# A minibinder for a YbhB/YbcL family protein

Our target was a YbhB/YbcL family Raf kinase inhibitor-like protein from Gammaproteobacteria. The site was made mostly of loops, together with a few strand residues.

Here is the target sequence: MKLQVVGSNEYAFLSKDNEFNSFGGNGENKSPELSWTDVPGGTKSFAVTVYDPDAPTGSGFWHWIAYDIPHTVRVLPENSGSNIVANKLNMKQAVSDFGQLGYGGCCPPEGGSPHRYIFCVYALSIESLPVTAETSNAVIRYLIHTNTIQKAEFTTLYKR

And here is the 64-residue starting binder: RSVQEDFLDLSEADQALAVRIMAYQFGIGEDAIRRQIAAGTPRERERVQRFLDEMLEKGFVRRR

In silico complex, binder last:
Amino acid sequence: MKLQVVGSNEYAFLSKDNEFNSFGGNGENKSPELSWTDVPGGTKSFAVTVYDPDAPTGSGFWHWIAYDIPHTVRVLPENSGSNIVANKLNMKQAVSDFGQLGYGGCCPPEGGSPHRYIFCVYALSIESLPVTAETSNAVIRYLIHTNTIQKAEFTTLYKR
Amino acid sequence: RSVQEDFLDLSEADQALAVRIMAYQFGIGEDAIRRQIAAGTPRERERVQRFLDEMLEKGFVRRR
């Protein structure tokens, strides 16, 4: 399985469109378009995450956790991390480390070194995760991990 | 009113969220953020206060 951030290259910088729209940021808060190929047999659904391991929080910063993505999907359009688009795609989203549902864009400290933004897609062996609105991000990520047939990564960068 | 008083008016979950976002934005650890809230210099507390005010204004956290 192979993941692409459409219009980008591995370790390229994300655009202003993908930057967060608060806390000194004035980006558009749009998730980039994602596509993936070479899906393994037995795939019943997908999950997608965006993770900044360079955040000094002790556990990085989880910008996006999406799951229950239908097994027929191969593309998440730009801004799929908004609730309106996610609902049209029949996928679920978790509360990010910003404390809000869906995609929260890049917002590394101004003037610092670039941070990595690791996009992952997970081909899952189950159609739906057994979670509720109260399920923590850590437990959702655990359930993604334990049901993963295969994952693919695409690492990007951002600085401000 | 002090930044510590405003911070303690938040639920424990919102306190944790505020500290997490500040740590990310300031590029320092969560313990350092908590120290600045409780006993920071006037300039440190002023920066924390401005950030907390934005979080309240934009609905990231709420007073109890």

On the target, the strands supplied D52, F61, H63 and Y117, while the loops brought in F20 to F23, A55 to T57, D97 to Q100, C107 and R160. The binder faced them with helix 2, helix 4 and a loop near its end. Every structure and outcome here was a computational prediction, and none was measured.

## Helix 2 and its neighbours

We began with E30W and E54D. On the binder, E30 in helix 3 grazed target P56 and T57, while E54 in helix 4 lay against target F23 and hydrogen-bonded to its backbone. With both mutations, the modelled complex appeared less stable than the starting one. No reliable pose emerged, so contacts could not explain why.

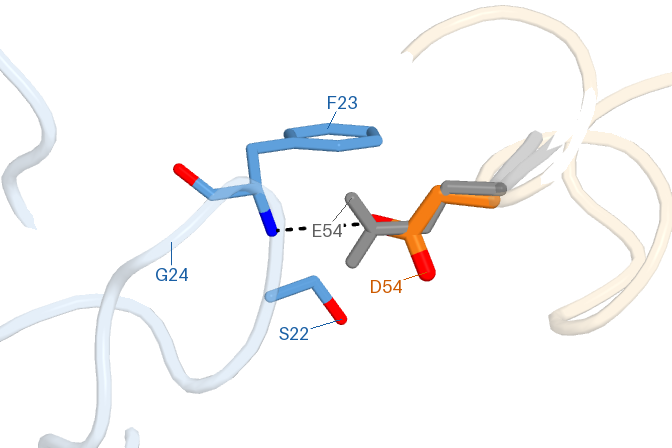
E54D beside target S22, F23 and G24, with the old side chain gray, the new one orange and the target's residues blue. The close-ups each come from a single predicted structure, whose polar contacts are dashed; the discussion ignores those that don't recur across predictions.

Next came Y24S with F60L. The binder's Y24, in helix 2, hydrogen-bonded to target D52, H63 and Y117 and rested against A55, F61 and C107. Its loop residue F60 touched target F20, F23 and Q100. Affinity was estimated to be far lower than at the start. The pose was uncertain, but losing either aromatic ring plausibly left a gap.

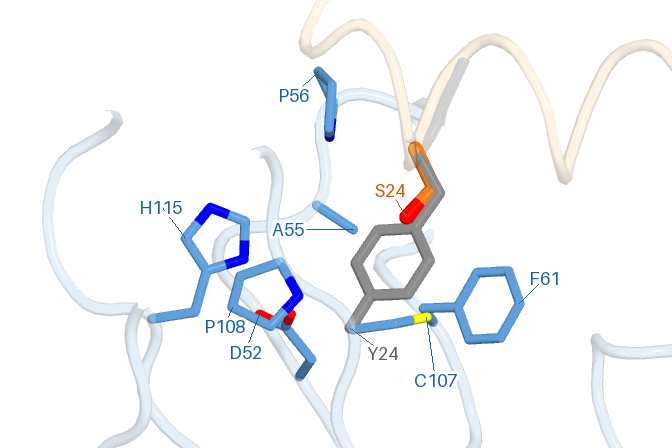
Y24S laid onto the earlier design's pose, near target D52, A55, F61 and C107.

Y24W alone then replaced that hydrogen-bonding tyrosine with a larger aromatic. The binder was predicted to hold the target far less firmly, and it could not be placed reliably. Tryptophan lacks the hydroxyl and serine lacks the reach, so this spot probably needed tyrosine's combination of the two.

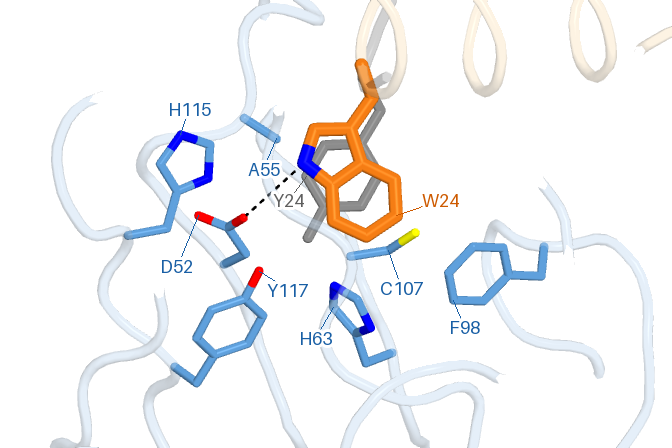
Y24W among target D52, H63, C107 and Y117.

The next design paired L17F with R20L in helix 2. The leucine had rested on target F98 and G99. The arginine had touched target F61 and formed a salt bridge and a backbone hydrogen bond with D97. The computed outcome was strongly negative for binding. Without a dependable pose, a lost charge pair or crowding by the new ring remained guesses.

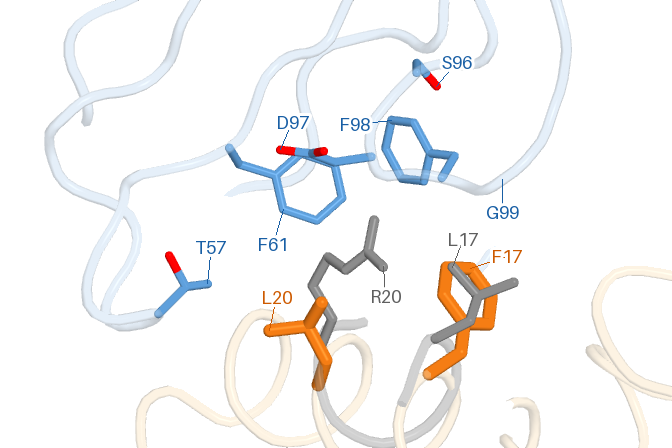
R20L and L17F near target F61, D97, F98 and G99.

Q25V changed a helix 2 glutamine that touched target F23 and C107 and hydrogen-bonded to R160 and the C107 backbone. Predicted binding was far stronger, making this the best design so far. Valine kept only the contact with target F23, and binder R20 lost its salt bridge. Perhaps a compact hydrocarbon suited the neighbouring ring better than an amide, which must shed water to make its hydrogen bonds.

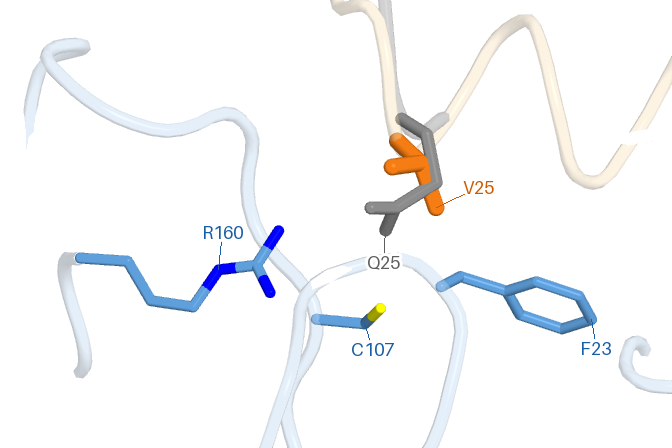
Q25V with target F23, C107 and R160.

## The binder's loops and the face toward target T57 and D97

With Q25V carried forward, we came to G29Y and F60E. The binder's loop glycine had brushed target P56, and its phenylalanine had covered target F20, F23 and Q100. The modelled complex appeared far less stable than the best design so far, and its pose was unresolved. A charge beside aromatic rings, or bulk in the loop, could have been responsible.

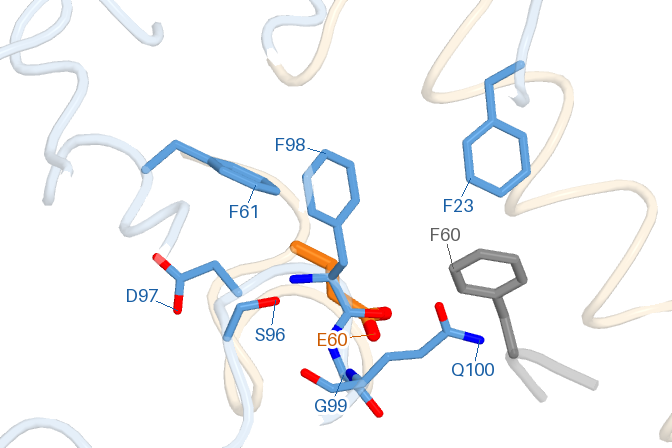
F60E laid onto the earlier design's pose, near target F23, F98 and Q100.

R20L was then tried alone, replacing an arginine that now lay against target D97 and bonded to its backbone. Estimated affinity was far lower. Leucine touched target T57 instead, and binder L17 came away from target F98 and G99, despite new contacts elsewhere. Arginine's long polar side chain may have helped seat this end of the helix even without a salt bridge.

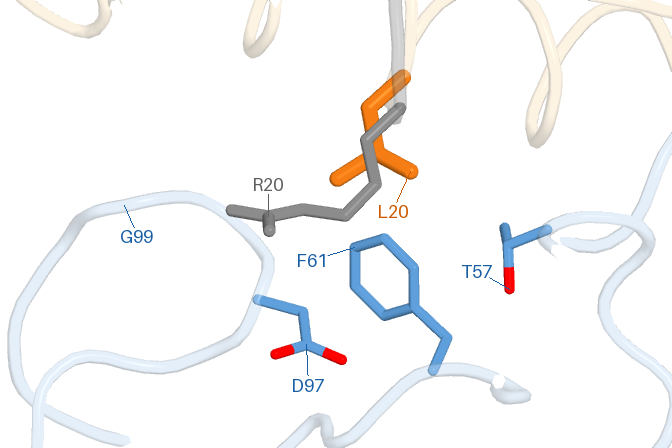
R20L with target T57, F61, D97 and G99.

A23S and G29T added hydroxyls at binder positions that had only skimmed target P56. The binder was predicted to hold the target more firmly, and both mutations were kept. The new residues still made only glancing contact, but binder R20 regained its salt bridge to target D97, and binder I21 met target F61. The benefit may have been indirect, and neither mutation could be credited alone.

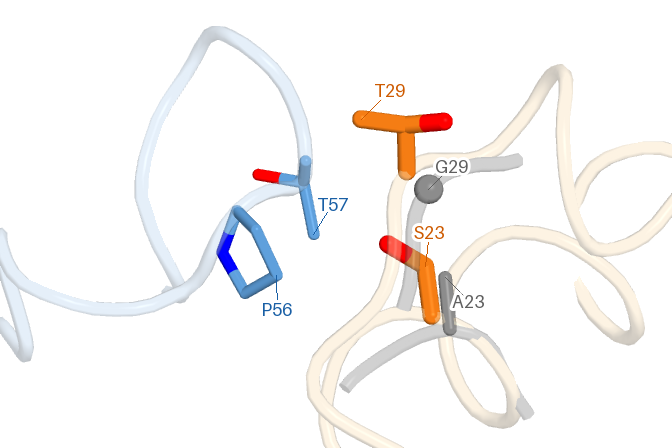
A23S and G29T beside target P56 and T57.

On that background came R20I and K58R. Binder R20 had touched target T57 and F61 and paired with D97, while binder K58, in helix 4, hydrogen-bonded to target S22. The computed effect on binding was strongly negative. No trustworthy pose resulted, though isoleucine's inability to make polar contacts offered a likely contribution.

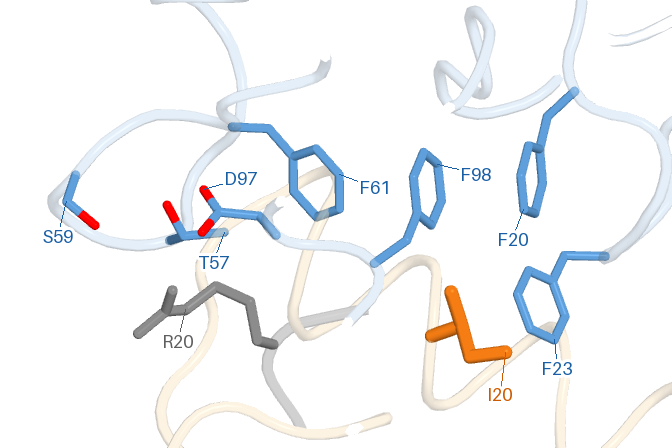
R20I laid onto the earlier design's pose, near target T57, F61 and D97.

S23Y with F60L enlarged the serine at the edge of target P56 and T57 and shrank the ring lying on target F20, F23 and Q100. Binding was predicted to be far weaker than for the best design so far. The placement was too uncertain to separate crowding at one site from lost packing at the other.

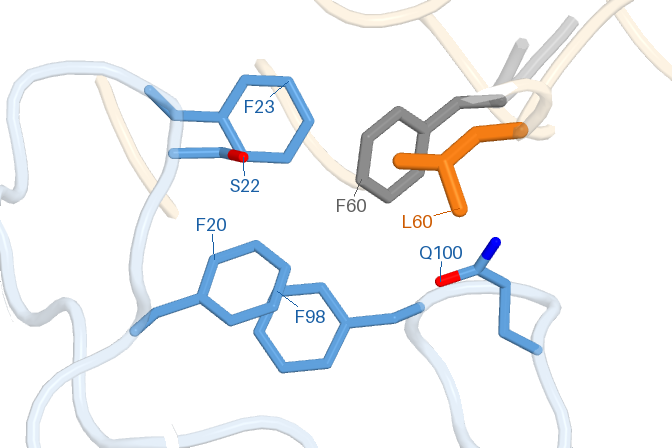
F60L near target F20, F23, F98 and Q100.

S23Q and F60H changed those same binder positions, facing target P56 and F23 respectively. The modelled complex appeared far less stable. Yet glutamine bonded to the backbone of target P56, and histidine kept the old ring's partners while bonding to the backbone of target F98. Those bonds possibly failed to repay the cost of burying polar groups.

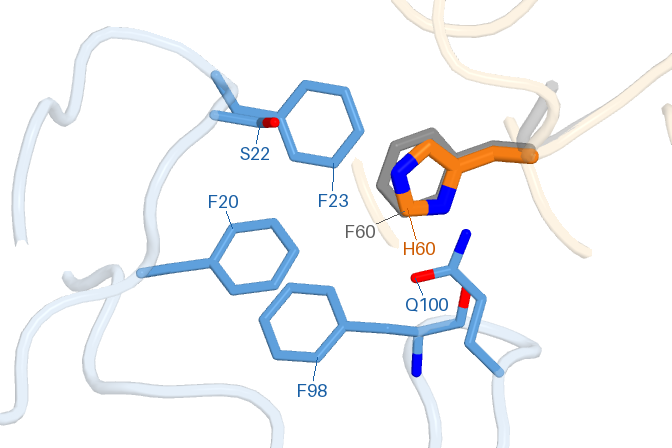
F60H near target F20, F23, F98 and Q100.

## Around target F23 and P56

R20I was next combined with F51L. The arginine had paired with target D97, and the helix 4 phenylalanine had leaned on target F23. Estimated affinity fell far below that of the best design so far, with no reliable pose. This matched the other arginine replacements, although F51L's share was unknown.

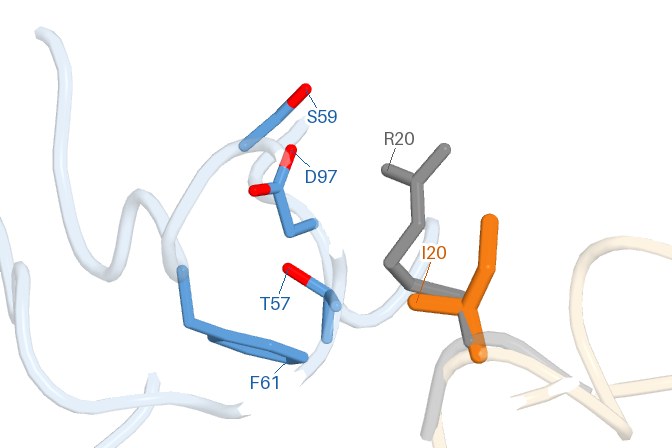
R20I with target T57, S59, F61 and D97.

S23A and I28V trimmed binder residues that lightly touched target P56. The binder was predicted to hold on less firmly. Both light contacts persisted, but binder Y24 lost target P108 and binder V25 lost target F23. Small changes at the edge may thus have shifted helix 2.

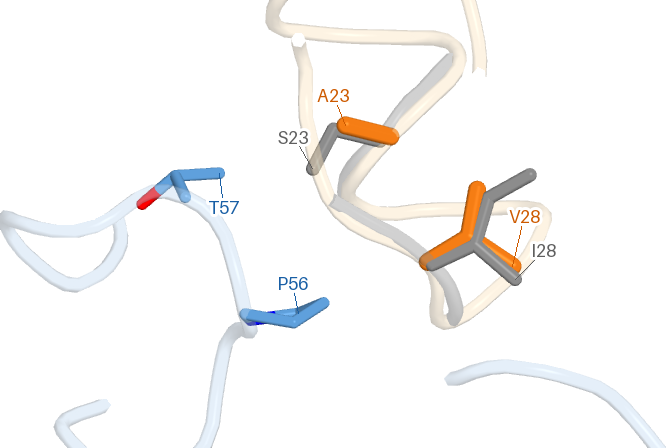
S23A and I28V beside target P56 and T57.

Then came E30D and F60L, at the glutamate grazing target P56 and T57 and the phenylalanine on target F20, F23 and Q100. The computed outcome was strongly unfavorable. Aspartate made no lasting contact, and leucine kept target F23 and Q100 but no longer reached F20. That suggested the full ring mattered, though F60L was not isolated.

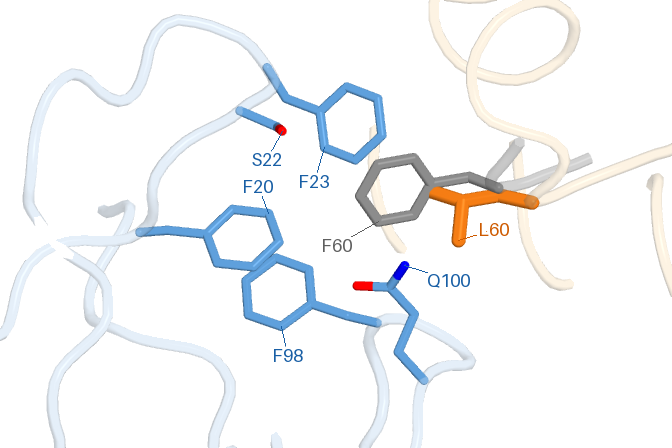
F60L with target F20, S22, F23 and Q100.

E54K reversed the charge of the residue that lay on target F23 and bonded to its backbone. Predicted binding was on par with the best design so far, so the mutation was not kept. Lysine retained the packing without the bond, and binder Y24 and K58 lost bonds to target D52 and S22, respectively. A negative charge seemed dispensable here.

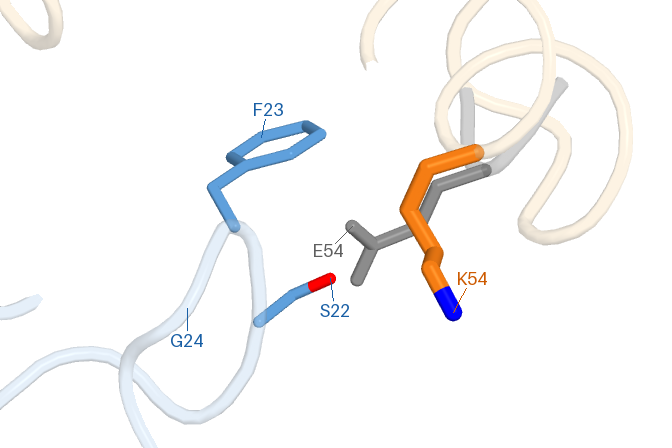
E54K beside target S22, F23 and G24.

I28V with F51M altered the loop isoleucine skimming target P56 and the phenylalanine against target F23. The modelled complex appeared more stable, and both mutations joined the best design so far. Each new residue kept the same partner, while binder I21 lost target F61, so the contacts did not explain the gain. Flexible methionine may have fitted the ring better, but it was never tested alone.

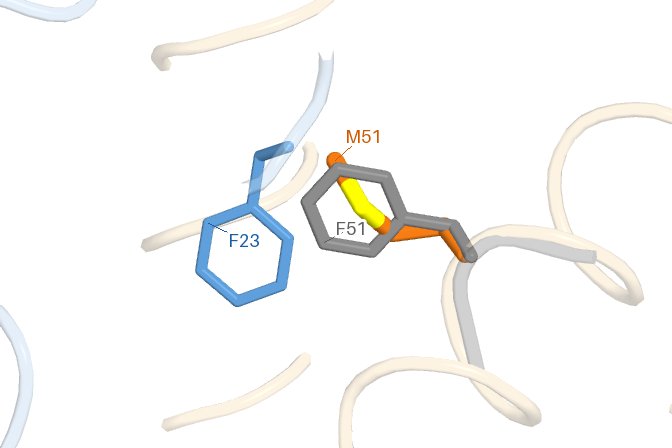
F51M against target F23.

## The target's F98 and F23 loops

L17I and V28I changed the leucine on target F98 and G99 and restored isoleucine beside target P56. Affinity was estimated to be close to that of the best design so far, which stayed in place. Binder I17 touched only target G99, while binder Y24 traded packing on target D52 for a bond to the C107 backbone. These changes may have roughly cancelled.

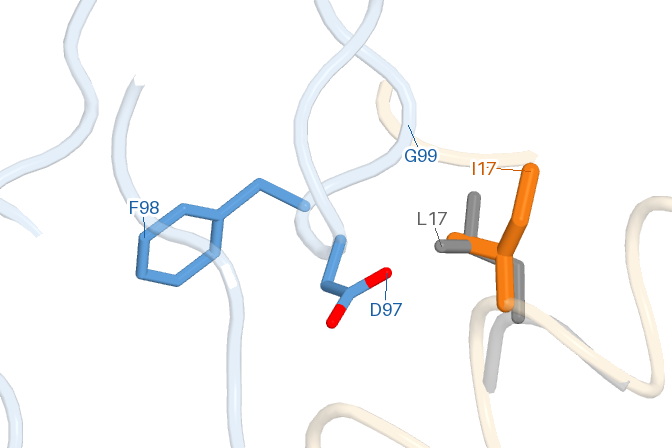
L17I with target D97, F98 and G99.

E54N put a shorter, neutral residue in place of the glutamate bonded to target F23's backbone. The binder was predicted to grip less firmly. Asparagine still touched that residue but lost the bond, and binder Y24 drew away from target D52. Since lysine had been tolerated, length plausibly mattered more than charge or the bond itself.

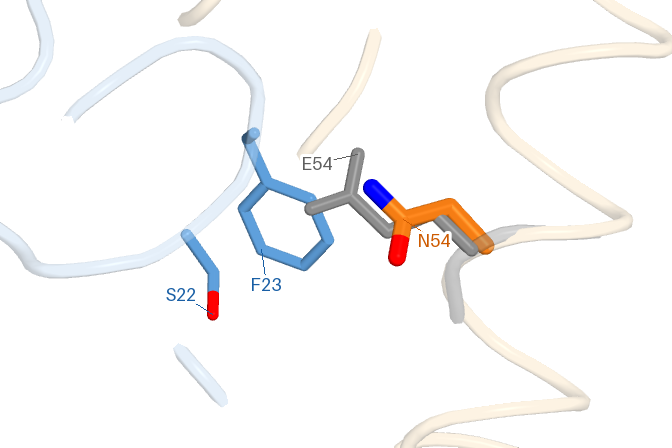
E54N beside target S22 and F23.

V25I and F60K changed the valine on target F23 and the phenylalanine now spanning target F20, F23, F98 and Q100. The computed outcome was negative for binding. Isoleucine additionally reached target C107, while lysine bonded to target Q100 and the F98 backbone but left F20. New polar bonds perhaps could not replace aromatic packing, although either mutation might have contributed.

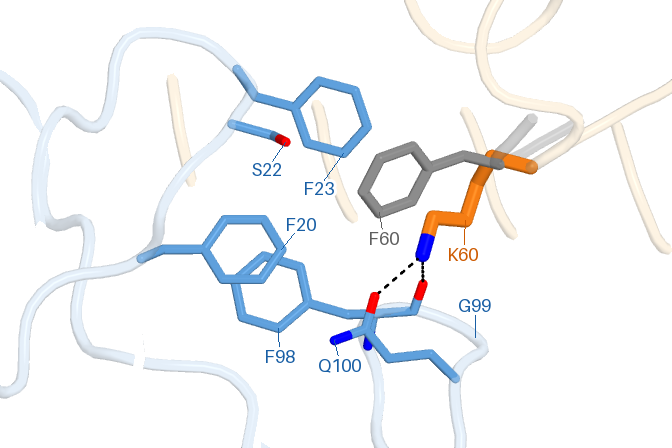
F60K near target F20, F23, F98 and Q100.

## The whole interface

The best design overall carried A23S, Q25V, I28V, G29T and F51M. It was predicted to bind far better than the start, with a confidently modelled interface.

Here is its sequence: RSVQEDFLDLSEADQALAVRIMSYVFGVTEDAIRRQIAAGTPRERERVQRMLDEMLEKGFVRRR

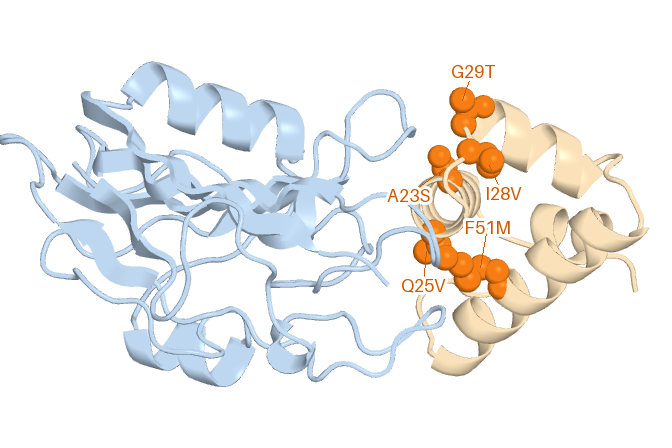
The final complex, with the target pale blue, the binder pale orange and side chains that differ from the start as orange spheres.

So what did this target want? On binder helix 2, the predictions favored tyrosine at 24, reaching target D52, H63 and Y117, and arginine at 20, beside target D97. Both had support from single mutations, as did the small hydrophobic valine at 25. Binder L17 and I21 added nonpolar contact with target F98.

Around target F23, the favored binder gathered I21, V25, M51, M55 and F60, with a long side chain at 54 and K58 bonding to target S22. The case for phenylalanine at 60 was consistent, but rested on paired mutations. Near target P56, the predictions favored modest side chains, with serine, valine and threonine at binder positions 23, 28 and 29.

They argued against aliphatic replacements at binder position 20, resizing 24, shortening 54 or giving up the phenyl ring at 60. Extra hydrogen bonds were no guarantee of stronger predicted binding, especially beside the target's aromatic loop residues.